The starting design is a 67-residue minibinder that lies against a helical, largely hydrophobic face of its target, an Abi family protein. All structures and binding effects here are model predictions, and experiments might show something different.

Target sequence: MFNKKALTIQEQVEKLQERGLIINPNNNPAHYLSHISYYRLGEYWHSMQEDKINHIFKKNSKFKDVISLYNFDGELKILLFDVIEKIEISLRTKLIYHLSLEYSPWWFQNFDLFIDSKELVKTLANLEEELARTKEPSIKKSFQNS

Starting binder sequence: MPFGDKEVIVETIKIAVEVVGPEAAKEFIEQVLEKLKDGEDIPFPEFKKYVKDLKEVLNVILEELDS

Structure prediction before any mutation:
Amino acid sequence: MFNKKALTIQEQVEKLQERGLIINPNNNPAHYLSHISYYRLGEYWHSMQEDKINHIFKKNSKFKDVISLYNFDGELKILLFDVIEKIEISLRTKLIYHLSLEYSPWWFQNFDLFIDSKELVKTLANLEEELARTKEPSIKKSFQNS
Amino acid sequence: MPFGDKEVIVETIKIAVEVVGPEAAKEFIEQVLEKLKDGEDIPFPEFKKYVKDLKEVLNVILEELDS
């Protein structure tokens, strides 16, 4: 009979140690397991296991290195999100500038009332298409960089 | 891999150069290179290869932006 019992945080720590993961008390394993989860941390320690069927860790595998990997990935994602936000802001600013020159400053004042990110992208695409038609009567929609 | 895809990072840099400017792109590259130093002591072969490959491509791009 297959017995599936949810493990307490301490039982999770003990299971990892039985499988060969070195956990120093100073590593605060209960904190990370309770806030991140056993399964999410498993995404990072999976490459440290030599027996992936029985989940046995390679010699000298350390819990602190799993946490370092988790933290590195989190910090990298933060850097990516920051630069993507700068790109988005710059694109929005350039679009507002061009629309203000083509139509009027008035539509810029109303722009924030109707924005969500999805509607903004749709509106920008439609305006660029219409401006292209106005300047080039023979129509060829092409797209684009994808 | 759970880490950011190298090709996504490179494409993001190209877009940042075009849209925000090379100084913002260089700042991002330098921040990633600094975090890669923090990761050099992590002893996973797949991660070590990722760190090495990403560091190489970012240094090439950084040199191109400085020239």

The binder's first helix covers target Leu76, Leu80 and Ile87. Its second helix sets Phe28 against target Leu79, Leu80 and Val83, and pairs Lys35 with target Glu75 in a salt bridge. Binder Phe3 in the N-terminal loop, Phe44 in a later loop and Phe47 in the third helix all meet target Leu69. Each step edits the running best, initially this design.

## Step 1: Positions 28 and 35

With phenylalanine 28 to glutamine and lysine 35 to aspartate, the binder's predicted grip loosens sharply. The variant cannot be placed reliably on the target, so we reason from the old contacts. Glutamine would put a polar amide on the hydrophobic patch of target Leu79, Leu80 and Val83, while aspartate would face the like charge of target Glu75. Either could hurt, and both are dropped.

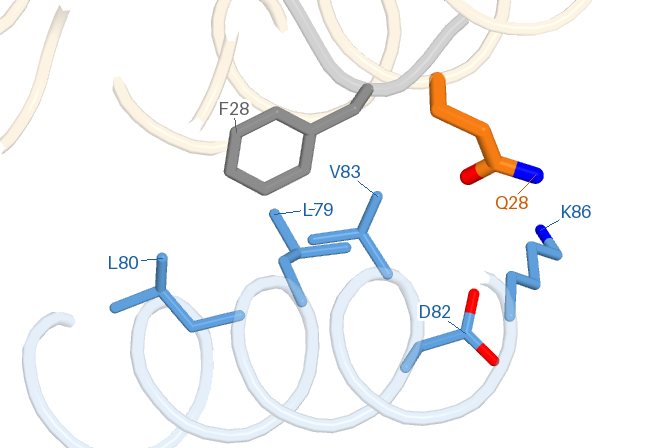
Phenylalanine 28 to glutamine is overlaid on the earlier pose, with the old side chain gray, the new one orange, and target residues including Leu79, Leu80 and Val83 blue. Only one of the repeated predictions is pictured each time, with dashes for its possible hydrogen bonds; some don't hold up in repeat predictions, and the text doesn't count them.

## Step 2: Position 31

Glutamine 31 to isoleucine gives lower predicted affinity than the running best. Both side chains reach from the second helix to target Leu79, and binder Gly4 even gains a backbone hydrogen bond to target Asp73. The contacts do not explain the loss. Glutamine stays.

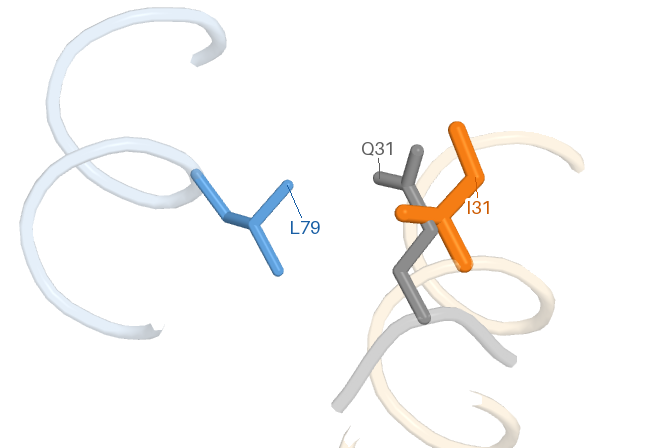
Glutamine 31 to isoleucine is shown beside target Leu79.

## Step 3: Position 15

Isoleucine 15 to glutamine makes little difference to modelled binding. Isoleucine, on the first helix, rests against target Ile87, whereas glutamine only grazes it. This contact seems dispensable, perhaps because binder Ala16, Val19 and Val20 also cover that residue. The edit is not kept.

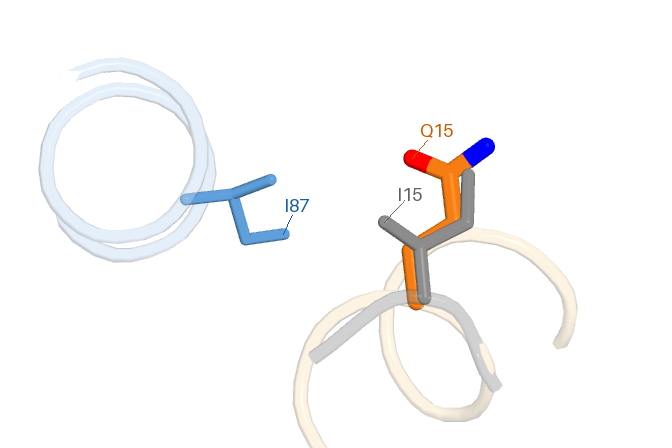
Isoleucine 15 to glutamine is shown beside target Ile87.

## Step 4: Positions 15, 28, 31 and 47

With isoleucine 15 to tyrosine, phenylalanine 28 to tyrosine, glutamine 31 to phenylalanine and phenylalanine 47 to tryptophan, the binder is predicted to hold the target far less firmly. No dependable pose emerges. The original residues span all three helices and meet target side chains from Leu69 to Ile87. Every replacement is larger, so crowding is plausible, but no single edit can be blamed. All are discarded.

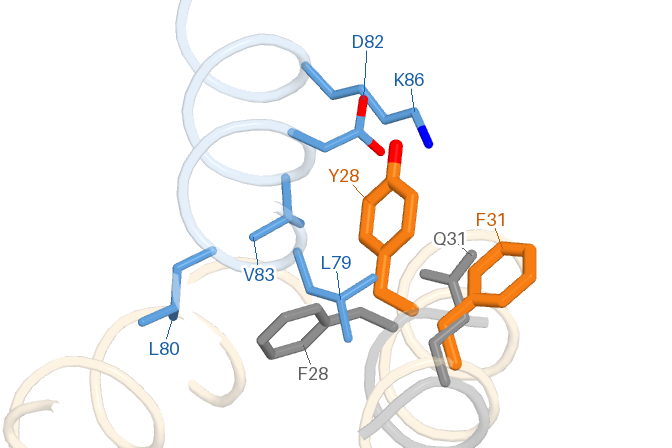
Phenylalanine 28 to tyrosine and glutamine 31 to phenylalanine are overlaid on the earlier pose near target Leu79, Leu80 and Val83.

## Step 5: Position 3

After phenylalanine 3 to tyrosine, the computed grip neither tightens nor loosens appreciably. Either ring extends from the N-terminal loop to target Leu69 and Asp73, so the added hydroxyl appears tolerated without offering much. The running best is unchanged.

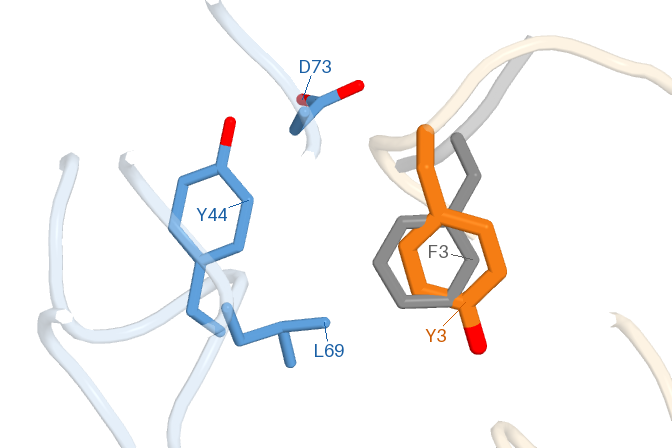
Phenylalanine 3 to tyrosine is shown with target Tyr44, Leu69 and Asp73.

## Step 6: Positions 19 and 35

Valine 19 to isoleucine with lysine 35 to aspartate gives much lower predicted affinity, and the variant has no reliable placement. Binder Val19 ordinarily nestles among target Ile87, Ser90 and Leu91, with backbone hydrogen bonds to Ser90 and Lys94, and an extra carbon might disturb that fit. Aspartate 35 appears in a large loss again, suggesting repulsion from target Glu75, although it is not tested alone. Neither edit is kept.

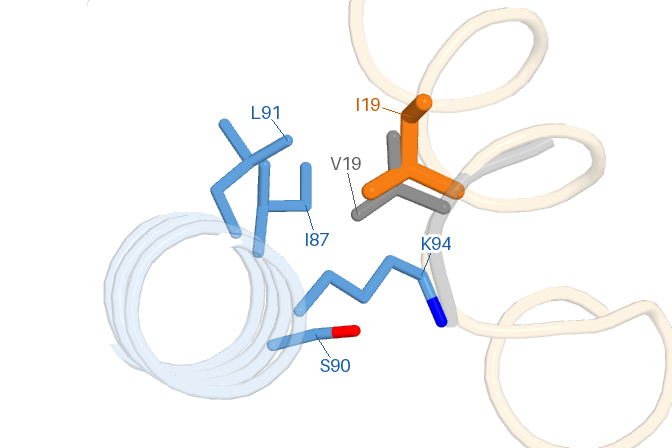
Valine 19 to isoleucine is overlaid on the earlier pose near target Ile87, Ser90, Leu91 and Lys94.

## Step 7: Positions 3 and 16

Phenylalanine 3 to asparagine and alanine 16 to phenylalanine together make predicted binding much weaker. The pose is too uncertain to read new contacts from. One edit removes the ring lying on target Leu69 and Asp73, and the other puts a ring where only a methyl group meets target Ile87. Lost packing, a clash or both could be responsible, and the pair is dropped.

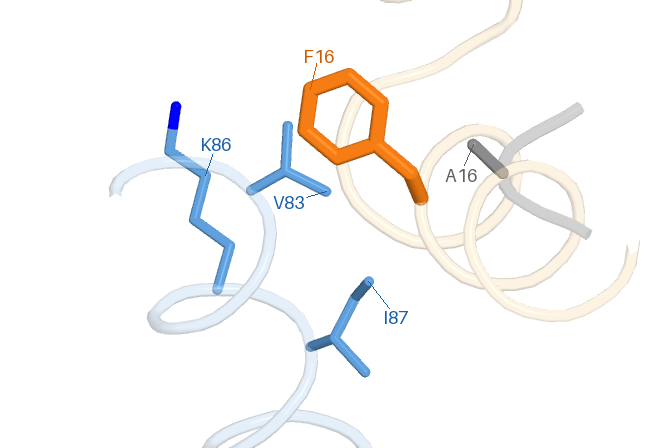
Alanine 16 to phenylalanine is shown with target Val83, Lys86 and Ile87.

## Step 8: Positions 9 and 44

With isoleucine 9 to tryptophan and phenylalanine 44 to leucine, the binder is expected to hold the target about as firmly. Tryptophan keeps the first helix's contacts with target Leu76 and Leu80, and leucine keeps the loop's with target Met48 and Leu69. Binder Lys35 replaces Gln31 against target Leu79, while binder Val32 leaves target Leu76. The packing seems to rearrange without net gain, and neither edit is carried forward.

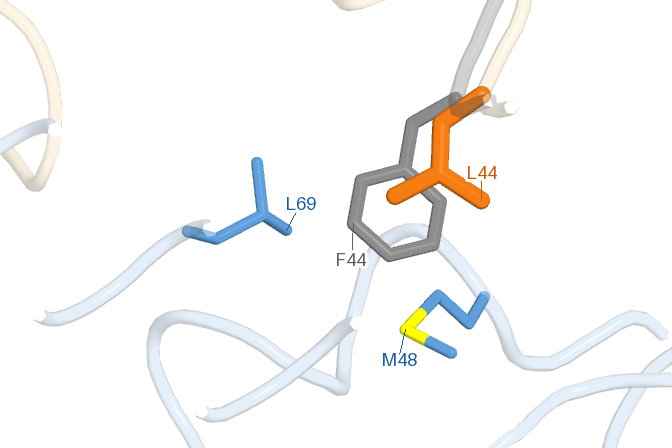
Phenylalanine 44 to leucine is shown near target Met48 and Leu69, with the old binder overlaid on the new pose.

## Step 9: Position 19

Valine 19 to leucine leaves the modelled grip about the same. Leucine retains the backbone hydrogen bond to target Ser90 and leans on Lys94, but gives up valine's other contacts. Elsewhere, binder Phe3 leaves target Asp73, and binder Phe44 trades target Leu69 for Ser47. Different contact patterns can evidently serve similarly well. Valine stays.

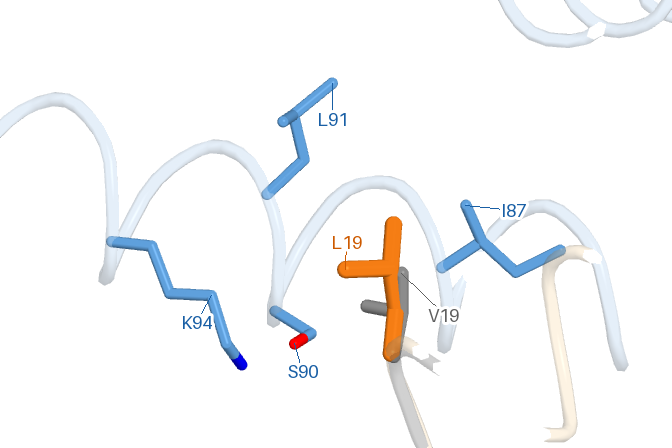
Valine 19 to leucine is shown near target Ile87, Ser90, Leu91 and Lys94, with the old binder overlaid on the new pose.

## Step 10: Position 16

Alanine 16 to glycine lowers predicted affinity. Without its methyl group, the residue hardly reaches target Ile87, and binder Val20 loses target Lys86. New contacts from binder Gly4 to target Asp73 and binder Thr12 to target Val83 apparently do not compensate. Glycine also tends to destabilize helices, which may add to the cost. Alanine stays.

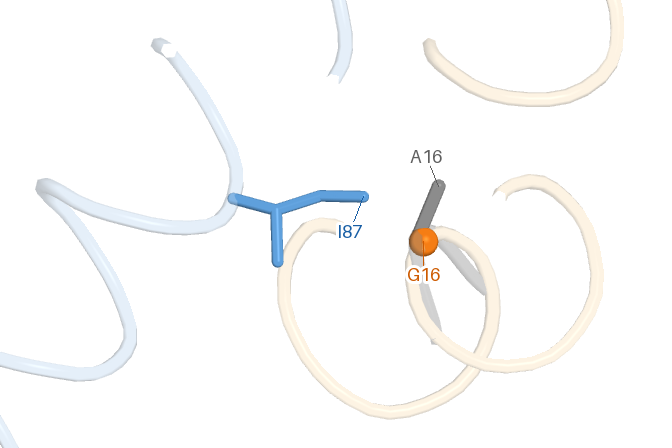
Alanine 16 to glycine is shown beside target Ile87, with the old binder overlaid on the new pose.

## Step 11: Position 39

Glycine 39 to alanine makes predicted binding stronger. Glycine, late in the second helix, has no lasting contact with the target, whereas alanine's methyl group rests on target Phe72. The gain plausibly comes from burying more of that ring and steadying the helix. This variant becomes the running best.

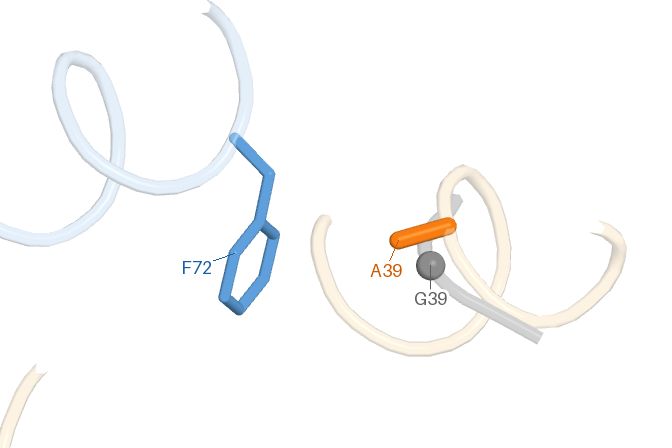
Glycine 39 to alanine is shown beside target Phe72.

## Step 12: Position 15

With isoleucine 15 to phenylalanine, the modelled binder holds the target about as firmly as the running best. The ring keeps target Ile87 and also reaches Leu91. Neither more contact here nor less in step 3 matters much, which suggests that this position contributes little. The edit is not kept.

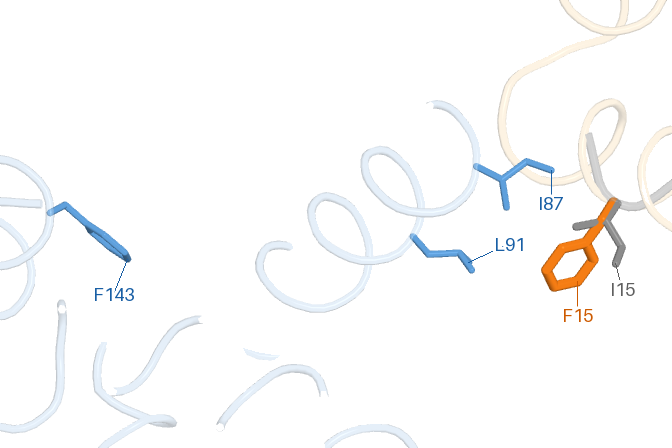
Isoleucine 15 to phenylalanine is shown with target Ile87, Leu91 and Phe143.

## Step 13: Positions 28, 32, 35 and 39

After phenylalanine 28 to leucine, valine 32 to arginine, lysine 35 to arginine and alanine 39 to valine, the predicted grip loosens greatly. No trustworthy pose remains. Along the second helix, these edits shrink the group covering target Leu79, Leu80 and Val83, bring a charge toward Leu76, and add bulk beside Phe72. Burying arginine 32 could be costly, but the effects cannot be separated. All are dropped.

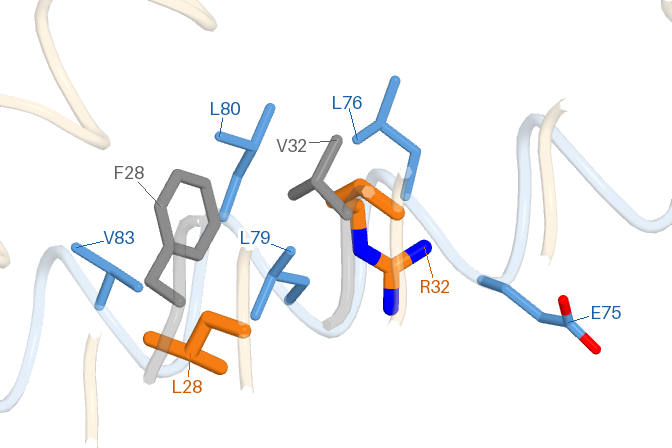
Phenylalanine 28 to leucine and valine 32 to arginine are shown with target Glu75, Leu76, Leu79, Leu80 and Val83.

## Step 14: Positions 4 and 44

Glycine 4 to valine with phenylalanine 44 to leucine gives higher predicted affinity than the running best. Glycine only brushes target Asp73 and Leu76, while valine settles against Lys77 and Leu80. Nearby, binder Met1 gains target Ser47 and binder Phe3 gains target Tyr44. Leucine 44 keeps target Met48 and Leu69 but loses Asp65. A better-seated N-terminal loop is a reasonable explanation, though neither edit is tested alone. Both join Ala39 in the running best.

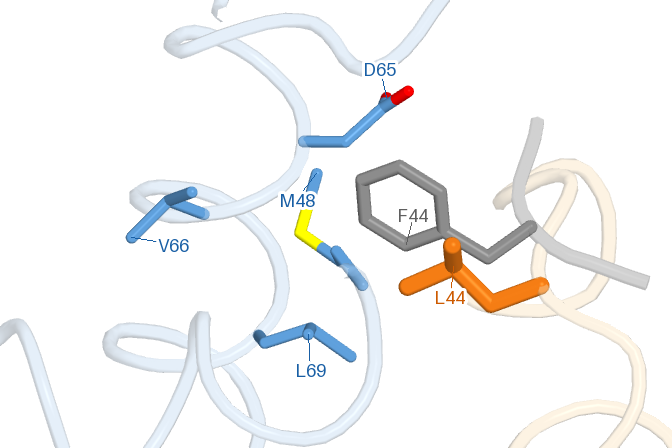
Phenylalanine 44 to leucine is shown with target Met48, Asp65, Val66 and Leu69.

## Step 15: Position 35

Lysine 35 to methionine makes computed binding essentially no different. The salt bridge to target Glu75 disappears, and methionine lies along target Phe72, Glu75 and Leu76. Packing may substitute for the charge pair, so losing that bridge alone probably does not explain steps 1 and 6. Lysine stays.

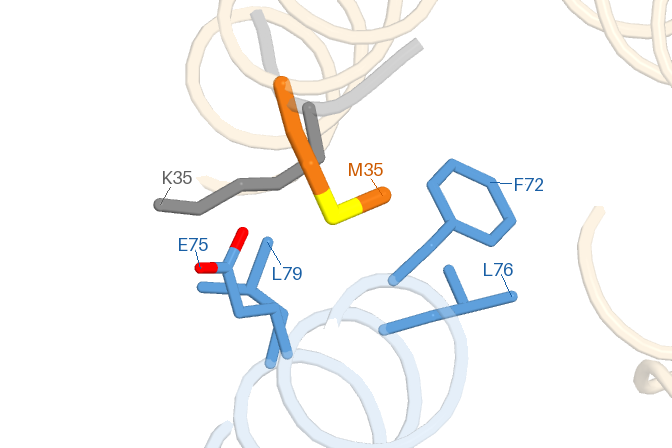
Lysine 35 to methionine is shown with target Phe72, Glu75, Leu76 and Leu79.

## Step 16: Positions 3, 15, 44 and 48

With phenylalanine 3 to tyrosine, isoleucine 15 to glutamine, leucine 44 to valine and lysine 48 to glutamine, the binder is predicted to hold the target more firmly. Tyrosine keeps target Tyr44, Phe72 and Asp73, valine keeps target Met48, and both lose target Leu69. Glutamine 15 leaves target Thr123 and only skims Ile87, while position 48 has no persistent contact before or after. Binder Glu46 replaces Met1 against target Ser47. These contacts do not explain the gain, which belongs to the group. All four edits are kept.

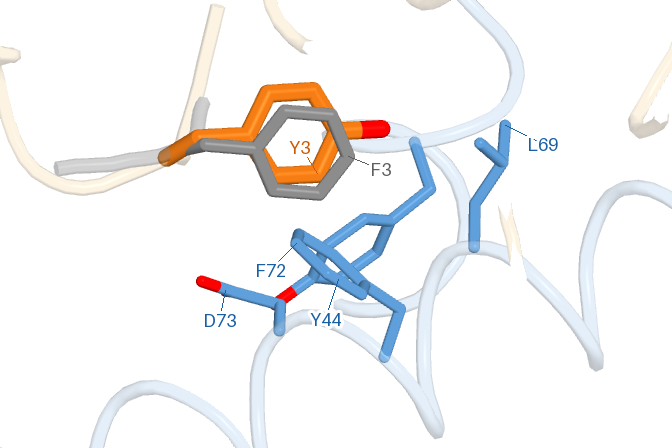
Phenylalanine 3 to tyrosine is shown with target Tyr44, Leu69, Phe72 and Asp73.

## What the target favors

The step 16 variant is the overall best, with a confidently modelled interface and far stronger predicted binding than the start. Its changed residues are Tyr3, Val4, Gln15, Ala39, Val44 and Gln48.

Final binder sequence: MPYVDKEVIVETIKQAVEVVGPEAAKEFIEQVLEKLKDAEDIPVPEFQKYVKDLKEVLNVILEELDS

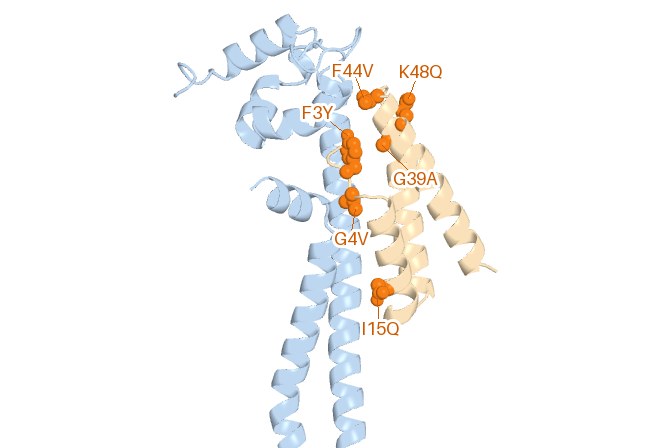
The final complex is shown with the target pale blue, the binder pale orange, and side chains that differ from the start as orange spheres.

The predictions favor closely fitted hydrophobic cover of the target's ridge from Phe72 to Ile87. Binder Ala16, Val19 and Val20 surround target Ile87, binder Phe28 and Val32 cover the target's central leucines, and binder Leu36, Ala39 and Phe47 enclose target Phe72. Alanine is preferred to glycine at binder positions 16 and 39, and glutamine to isoleucine at 31. The favored loops carry an aromatic ring at 3, valine at 4 and a hydrophobic side chain at 44. Position 15 accepts isoleucine, glutamine or phenylalanine, 19 accepts valine or leucine, and 35 accepts lysine or methionine.

With less certainty, because these edits come in groups, the predictions disfavor aspartate at 35 facing target Glu75, polar or charged replacements at 28 and 32, a large ring at 16, and enlarging several interface side chains at once.